# Designing a minibinder against GlcG

The target is GlcG, a protein of the bacterial glc operon. The sequence used, which may be one domain of it, is: MDYTRTVHDLTLIAAQTLIDYGLQLATERNVKISIAIADRAGALLAFLRMDDAPMVTIDVAIGKAHSAALLNAPSKQFEDFINTGITSMVTTPNILPLQGGVPVIHKDHVVGAVGISGASGYVDNEIATILADYVK

The site is mostly helical. It comprises target Ile13, Thr17, Asp20, Tyr21, Gln24, Leu25, Glu28 and Arg29, along with Ile130, Asp133 and Tyr134. Strand residue His106 and loop residue Lys107 complete it.

The starting design is a 92-residue minibinder: GPDYEVEITAPDGSTAVADVTLDPETLIPKVEVDLDAPPLDLDDADADPEPLQGPDGYSLVVRRRPGAREVSRSFRRVLARKAMREYEELLQ

Predicted structure:
Amino acid sequence: MDYTRTVHDLTLIAAQTLIDYGLQLATERNVKISIAIADRAGALLAFLRMDDAPMVTIDVAIGKAHSAALLNAPSKQFEDFINTGITSMVTTPNILPLQGGVPVIHKDHVVGAVGISGASGYVDNEIATILADYVK
Amino acid sequence: GPDYEVEITAPDGSTAVADVTLDPETLIPKVEVDLDAPPLDLDDADADPEPLQGPDGYSLVVRRRPGAREVSRSFRRVLARKAMREYEELLQ
């Protein structure tokens, strides 16, 4: 019986790689976004805001990444709950129920999360999903 | 043919070449490493002027194939890192 366990977090190099990738994806899609990479606990590891991404995207991208880490699931899950009528889900503490947050899973371990804000919800979530899947 | 190539130079001076093909929509790099490939015979003008320093004394040079889409220098680092990880997996 061990009193401790090992956990796995994204490295800074991994977080920087995801940011570089996300920037290229945003450029190809002609969108201006903020990209947030969080560790497994939902704490910010790395962040980039493109020129001309609206200031509101800063906290929204961080909140989406934070939410996905806390949920161990895409933040779209909560958006879907609300859009299908379970509106009480907006009261869940520390969850931003907007799609565009996706947990990063590496060898069956949740190691962090990605949050994207600045495009449509669909495009934010598409980019976040591509980035999260890159690490697998 | 590939869109990019990554020339991997070991500390002992030996080289390998990674061929990189980019998915046109997601840009996911698909990498194939040839441990026995000779050094690339491409014009240095297409190579990244500053090689990426890899782990344990490795050096990585990213080269664009003629006619391939341009990507940013920061994304070339993504390609180099992917190539190095694929190379390390082959050595295990």

It meets the target through its third strand, its helix and adjoining loops. All structures and binding outcomes are predictions from computer models, not measurements. Each variant is built on and compared with the baseline, the best design up to that point.

## The helix and the loop before it

The change p.Arg81His gives a large predicted loss. In the binder's helix, Arg81 forms a hydrogen bond to target Thr17 and a salt bridge with target Asp20. Histidine keeps only the hydrogen bond, probably because it is shorter and mostly uncharged.

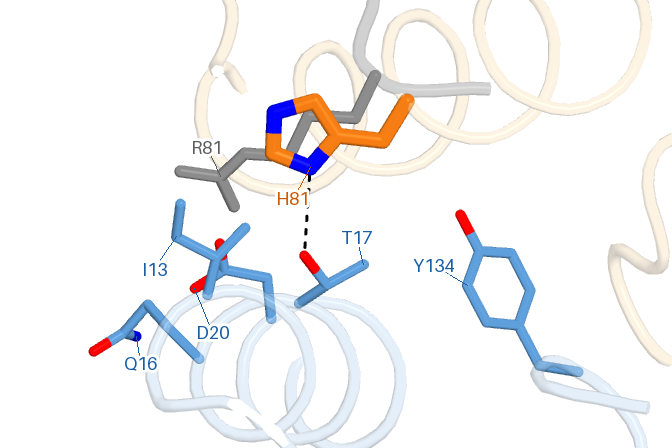
The change p.Arg81His near target Thr17 and Asp20, with the old side chain gray, the new one orange and target residues blue. Here and below, any dashes link polar atoms that lie close in one sampled model; some don't hold up in repeat predictions, and the text doesn't count them.

With p.Val71Tyr, the design is expected to be a much stronger binder, and it becomes the baseline. Both residues pack against target Gln24 from the loop, but the aromatic ring may cover its side chain more fully. Elsewhere, binder Leu27, Ile28 and Val78 gain contacts while Glu25 and Thr26 lose theirs, so the benefit may not be purely local.

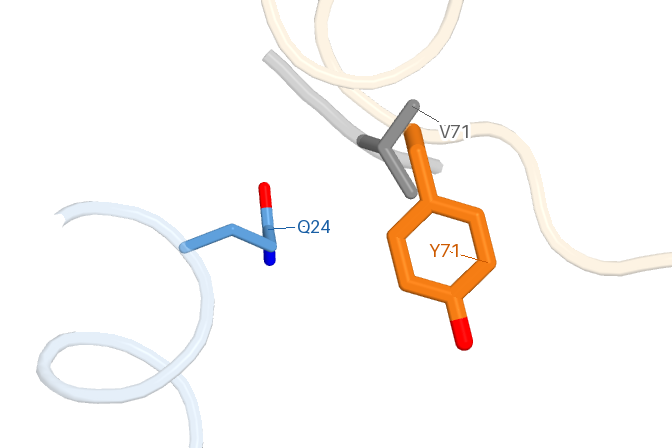
The change p.Val71Tyr beside target Gln24.

Next door, p.Glu70Pro brings a large predicted loss. Binder Glu70 has no steady target contact, yet the variant cannot be placed reliably on the target. Lost contacts do not explain this; proline may restrict the loop that presents Tyr71.

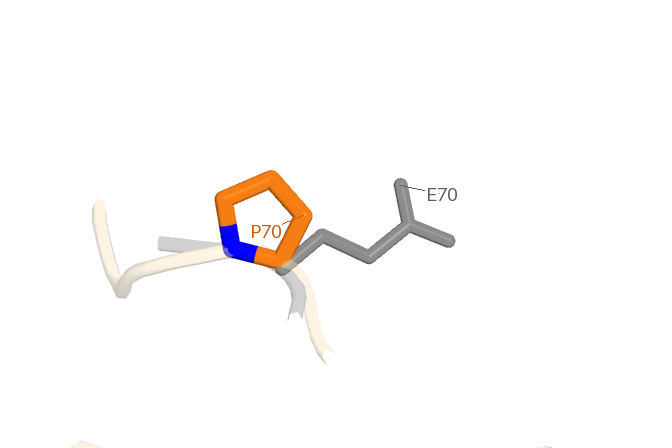
The change p.Glu70Pro, overlaid on the baseline pose, with no target residue close enough to draw.

## The third strand and its partners

The pair p.Ile28Tyr + p.Arg76Leu yields a predicted gain and is carried forward. On the strand, position 28 trades packing against target Ile130 for a backbone hydrogen bond to target Tyr21, while binder Leu27 loses its own bond to that residue. Binder Glu25 regains its backbone bond to target Arg29, and Thr26 its contacts with target Tyr21 and Ile130. Helix position 76 makes no steady contact before or after, but the pairing leaves the credit unresolved.

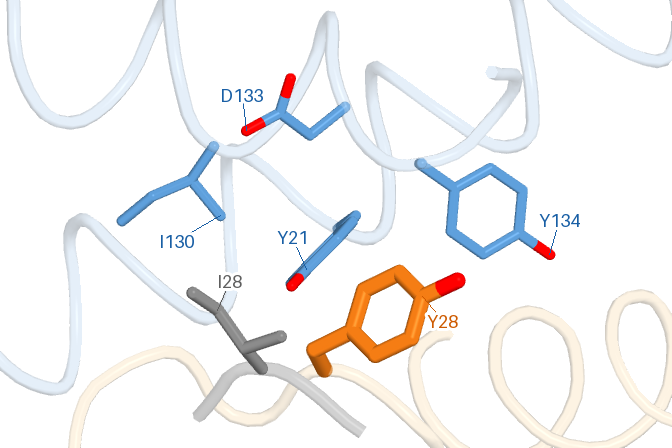
The change p.Ile28Tyr near target Tyr21, Ile130, Asp133 and Tyr134.

A large predicted loss follows p.Leu27Phe + p.Phe75Leu. In the baseline, strand residue Leu27 packs against target Gln24 and Glu28, and helix residue Phe75 against target Tyr21 and Gln24. Swapping them leaves no dependable pose, suggesting that shape matters at one or both positions.

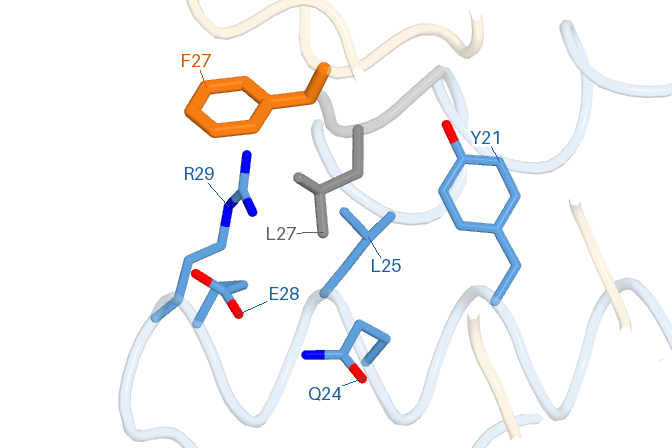
The change p.Leu27Phe, overlaid on the baseline pose, near target Tyr21, Gln24, Leu25 and Glu28.

The p.Leu27Gln variant is expected to be a much weaker binder. Its placement is uncertain, although glutamine is close to leucine in size. Target Gln24 and Glu28 end in polar groups, but their hydrocarbon stems may favor a nonpolar partner.

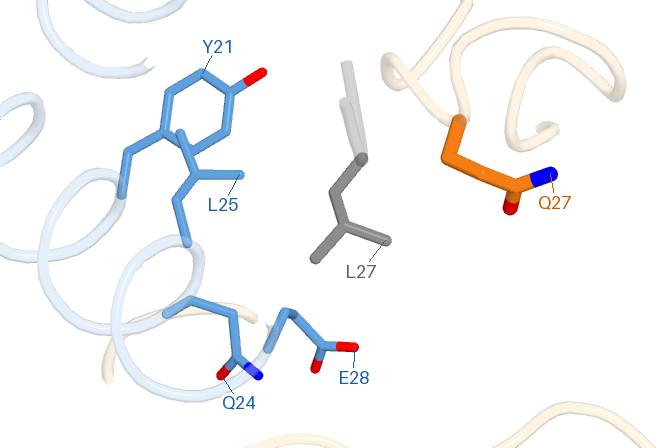
The change p.Leu27Gln, overlaid on the baseline pose, near target Gln24 and Glu28.

Reverting both tyrosines, p.Tyr28Ile + p.Tyr71Val, produces a large predicted loss. Position 28 still bonds to target Tyr21, position 71 still packs against target Gln24, and binder Ser72 gains hydrogen bonds to Gln24. However, binder Glu25 loses its bond to target Arg29, and Lys82 its bonds to target Tyr134. Leu76 remains, so it cannot sustain the earlier gains alone.

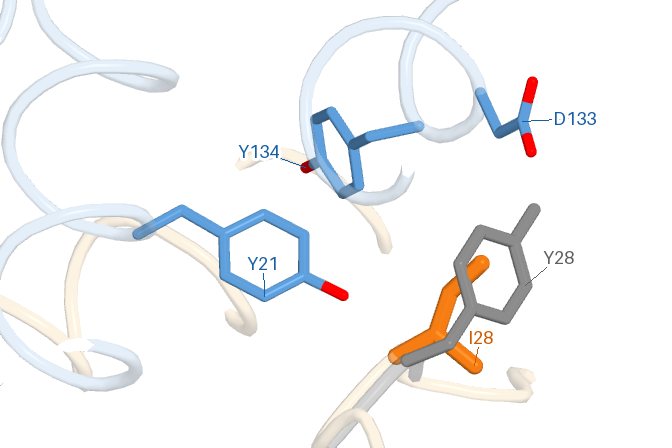
The change p.Tyr28Ile near target Tyr21, Asp133 and Tyr134.

## The helix beside target Tyr134 and Thr17

For p.Tyr71Val + p.Lys82Pro, the result is a large predicted loss. Binder Lys82 packs against target Tyr134 and makes two hydrogen bonds with it, whereas proline keeps only the packing. Val71 still touches target Gln24, but the binder shifts, losing its Pro55, Arg77 and Val78 contacts with target Ile13, Asp20 and Thr17, respectively. Proline may distort the helix, though removing Tyr71 could also contribute.

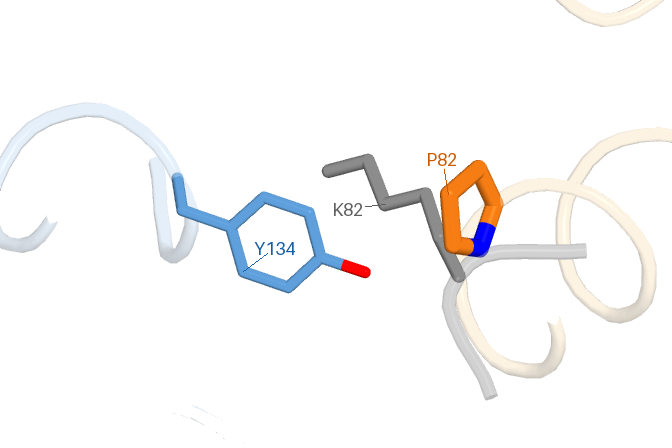
The change p.Lys82Pro beside target Tyr134.

On its own, p.Lys82Met is expected to make a much weaker binder. The model finds no convincing arrangement of the complex. Methionine, like proline, lacks the amino group that can donate a hydrogen bond to the backbone of target Tyr134, so a long side chain alone seems insufficient.

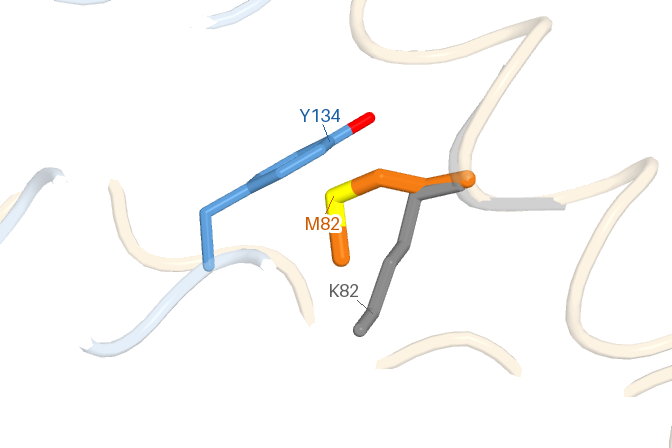
The change p.Lys82Met, overlaid on the baseline pose, beside target Tyr134.

The change p.Arg81Leu gives a predicted loss. In this baseline, binder Arg81 holds a hydrogen bond to target Thr17. Leucine cannot form it and only grazes target Ile13, Thr17 and Tyr134, apparently too little packing to compensate.

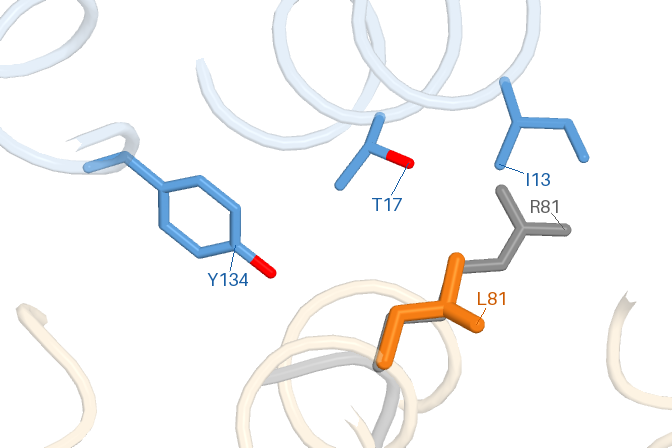
The change p.Arg81Leu near target Ile13, Thr17 and Tyr134.

## The strand and loop around target Gln24

Removing a side chain with p.Leu27Gly leads to a large predicted loss. No reliable pose emerges. Glycine offers nothing to replace leucine's packing against target Gln24 and Glu28, and it may also loosen the strand.

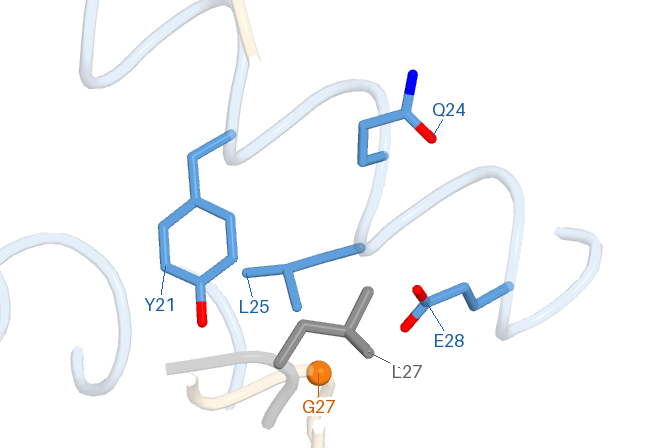
The change p.Leu27Gly near target Tyr21, Gln24, Leu25 and Glu28.

The p.Ser72His variant is expected to be a much weaker binder. Ser72, in the binder's loop, only brushes target Gln24, yet histidine leaves the pose in doubt. So light a contact explains little, although the ring may be too bulky here.

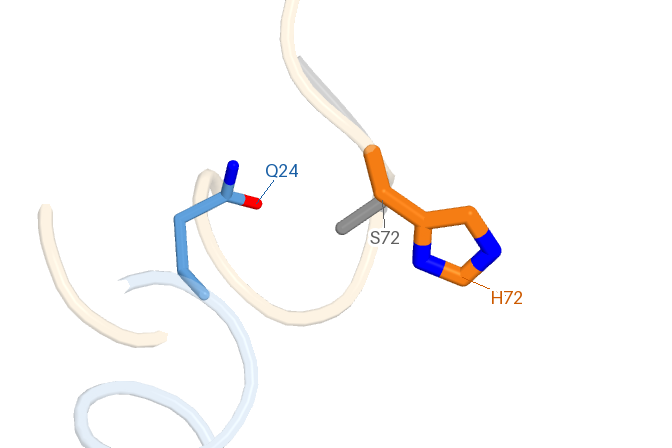
The change p.Ser72His, overlaid on the baseline pose, beside target Gln24.

With p.Leu27Tyr comes a large predicted loss. Again the binder has no well-defined placement. The space against target Gln24 and Glu28 appears to suit a medium aliphatic side chain better than an aromatic ring.

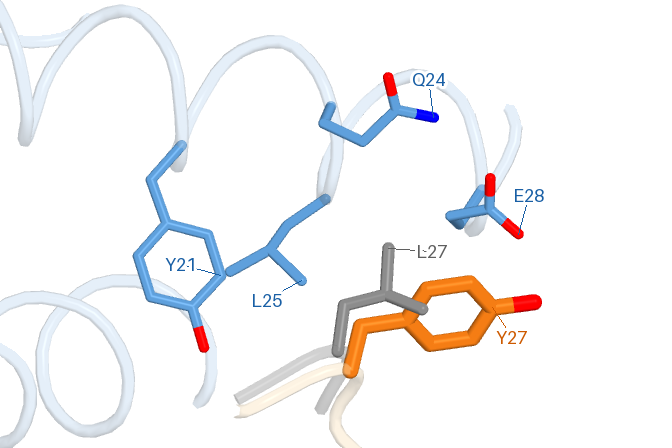
The change p.Leu27Tyr, overlaid on the baseline pose, near target Gln24, Leu25 and Glu28.

## Along the helix face

The charge reversal p.Glu89Lys causes a large predicted loss. Binder Glu89, late in the helix, forms a salt bridge with target Lys107. Lysine makes no steady contact and the binder moves, consistent with attraction turning into repulsion.

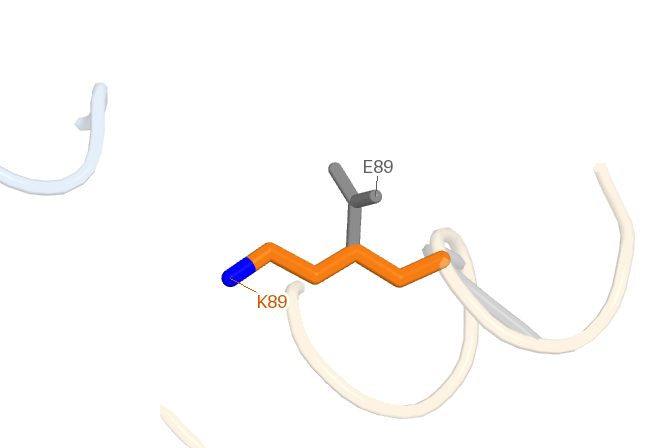
The change p.Glu89Lys, with the old binder overlaid on the new pose and no target residue close enough to draw.

A predicted loss accompanies p.Arg81Gln. The hydrogen bond to target Thr17 gives way to faint contact with target Ile13, Thr17 and Tyr134. Binder Arg85 no longer lies close to the like charge of target Lys107, but any relief is insufficient. Histidine, leucine and glutamine all lack arginine's reach and full positive charge, which may be their shared problem.

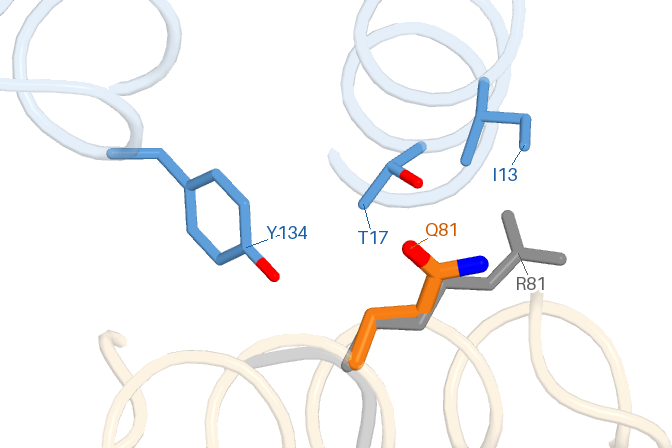
The change p.Arg81Gln near target Ile13, Thr17 and Tyr134.

Combining p.Tyr71Met + p.Phe75Ala is expected to give a much weaker binder. Both of the replaced rings pack against target Gln24, and Phe75 also meets target Tyr21. Without them the complex cannot be modeled with confidence. Reduced packing is a plausible cause, but the two effects cannot be separated.

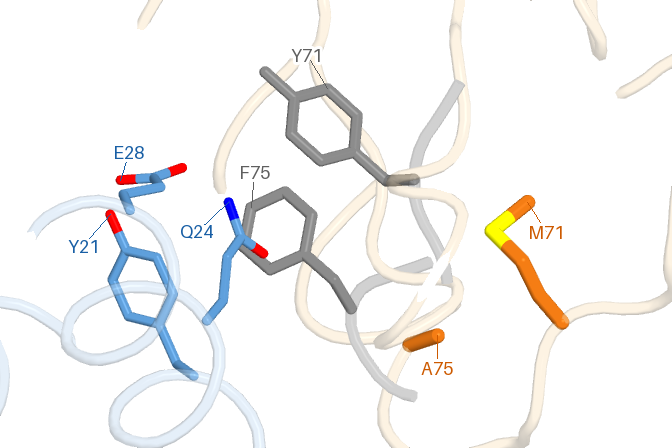
The changes p.Tyr71Met + p.Phe75Ala near target Tyr21, Gln24 and Glu28.

The outcome for p.Val78Glu is a large predicted loss. Binder Val78 sits among target Thr17, Asp20, Tyr21 and Tyr134, and its backbone bonds to Tyr134. Glutamate yields no trustworthy pose, probably because it puts a negative charge in a closely packed spot beside target Asp20.

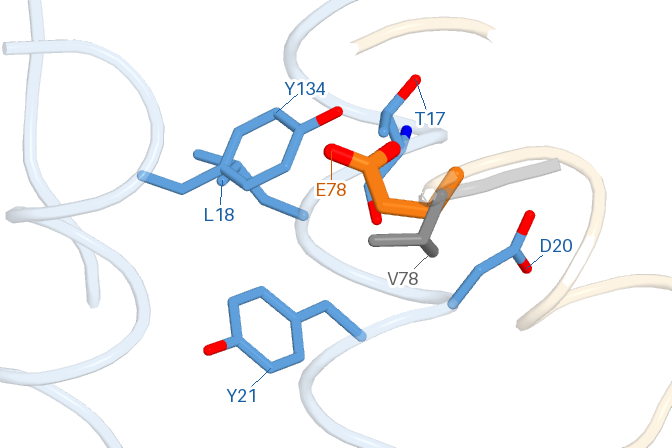
The change p.Val78Glu, overlaid on the baseline pose, near target Thr17, Asp20, Tyr21 and Tyr134.

## The strand between target Glu28 and Ile130

Together, p.Leu27Val + p.Arg69Gly give a large predicted loss. The shorter valine makes only glancing contact where leucine packs against target Gln24 and Glu28, and glycine removes the binder loop's salt bridge with target Glu28. Binder Tyr28 gains packing against target Tyr134, but the hydrogen bonds from binder Glu25 and Lys82 disappear. Either change could be responsible.

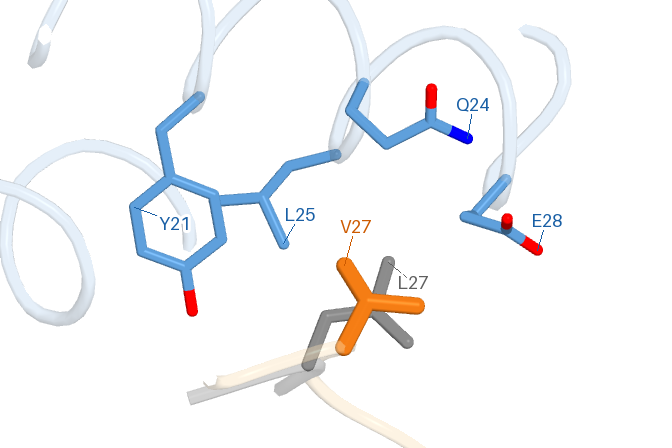
The change p.Leu27Val near target Tyr21, Gln24, Leu25 and Glu28.

The p.Tyr28Val variant is expected to be a weaker binder. Valine packs against target Ile130 instead of bonding to target Tyr21. Binder Leu27 gains a backbone bond to target Tyr21 and packing against target Leu25, while binder Glu25 and Thr26 lose their contacts. This resembles the arrangement before Tyr28 was introduced, suggesting that tyrosine helps position the strand and the loop before it.

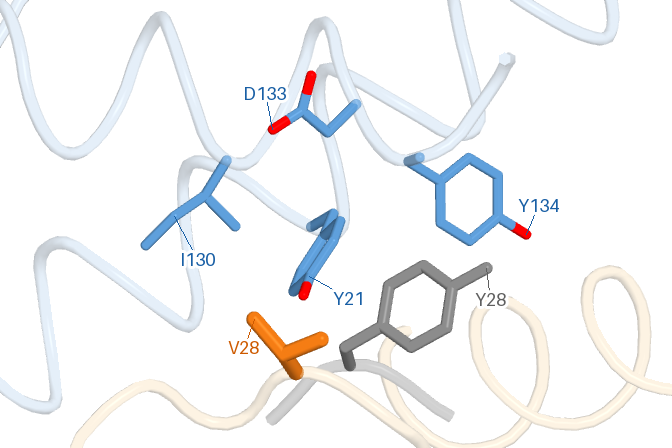
The change p.Tyr28Val near target Tyr21, Ile130, Asp133 and Tyr134.

## What the target favors

The best design carries p.Ile28Tyr + p.Val71Tyr + p.Arg76Leu. It has a confidently modeled interface and is expected to be a much stronger binder than the starting design.

Its sequence is: GPDYEVEITAPDGSTAVADVTLDPETLYPKVEVDLDAPPLDLDDADADPEPLQGPDGYSLVVRRRPGAREYSRSFLRVLARKAMREYEELLQ

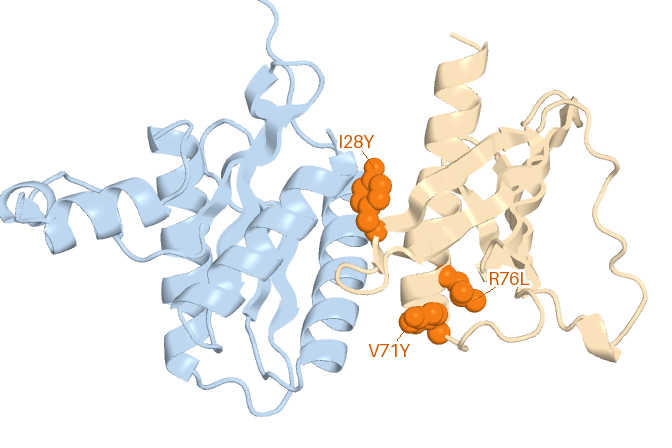
The final complex, with the target pale blue, the binder pale orange and side chains that differ from the start as orange spheres.

The predictions favor a nonpolar and aromatic center packed around target Tyr21 and Gln24. On the binder, this means leucine at 27, tyrosine at 71 and a small hydrophobic residue such as valine at 78. Phe75 belongs to the same cluster, although it is only changed in pairs. Tyrosine is preferred to valine at 28, while the value of Leu76 is unresolved.

Around this center, the models favor long, positively charged hydrogen-bond donors, with binder Arg81 reaching target Thr17 and Lys82 reaching the backbone of target Tyr134. They also favor acidic Glu89 opposite target Lys107. Binder Arg69 and Arg77 pair with target Glu28 and Asp20, respectively, though neither is tested alone.

The predictions argue against polar, aromatic or very small residues at binder position 27, proline at 70 and a bulky residue at 72. They likewise disfavor a negative charge at 78, uncharged replacements at 81 or 82, and a positive charge at 89.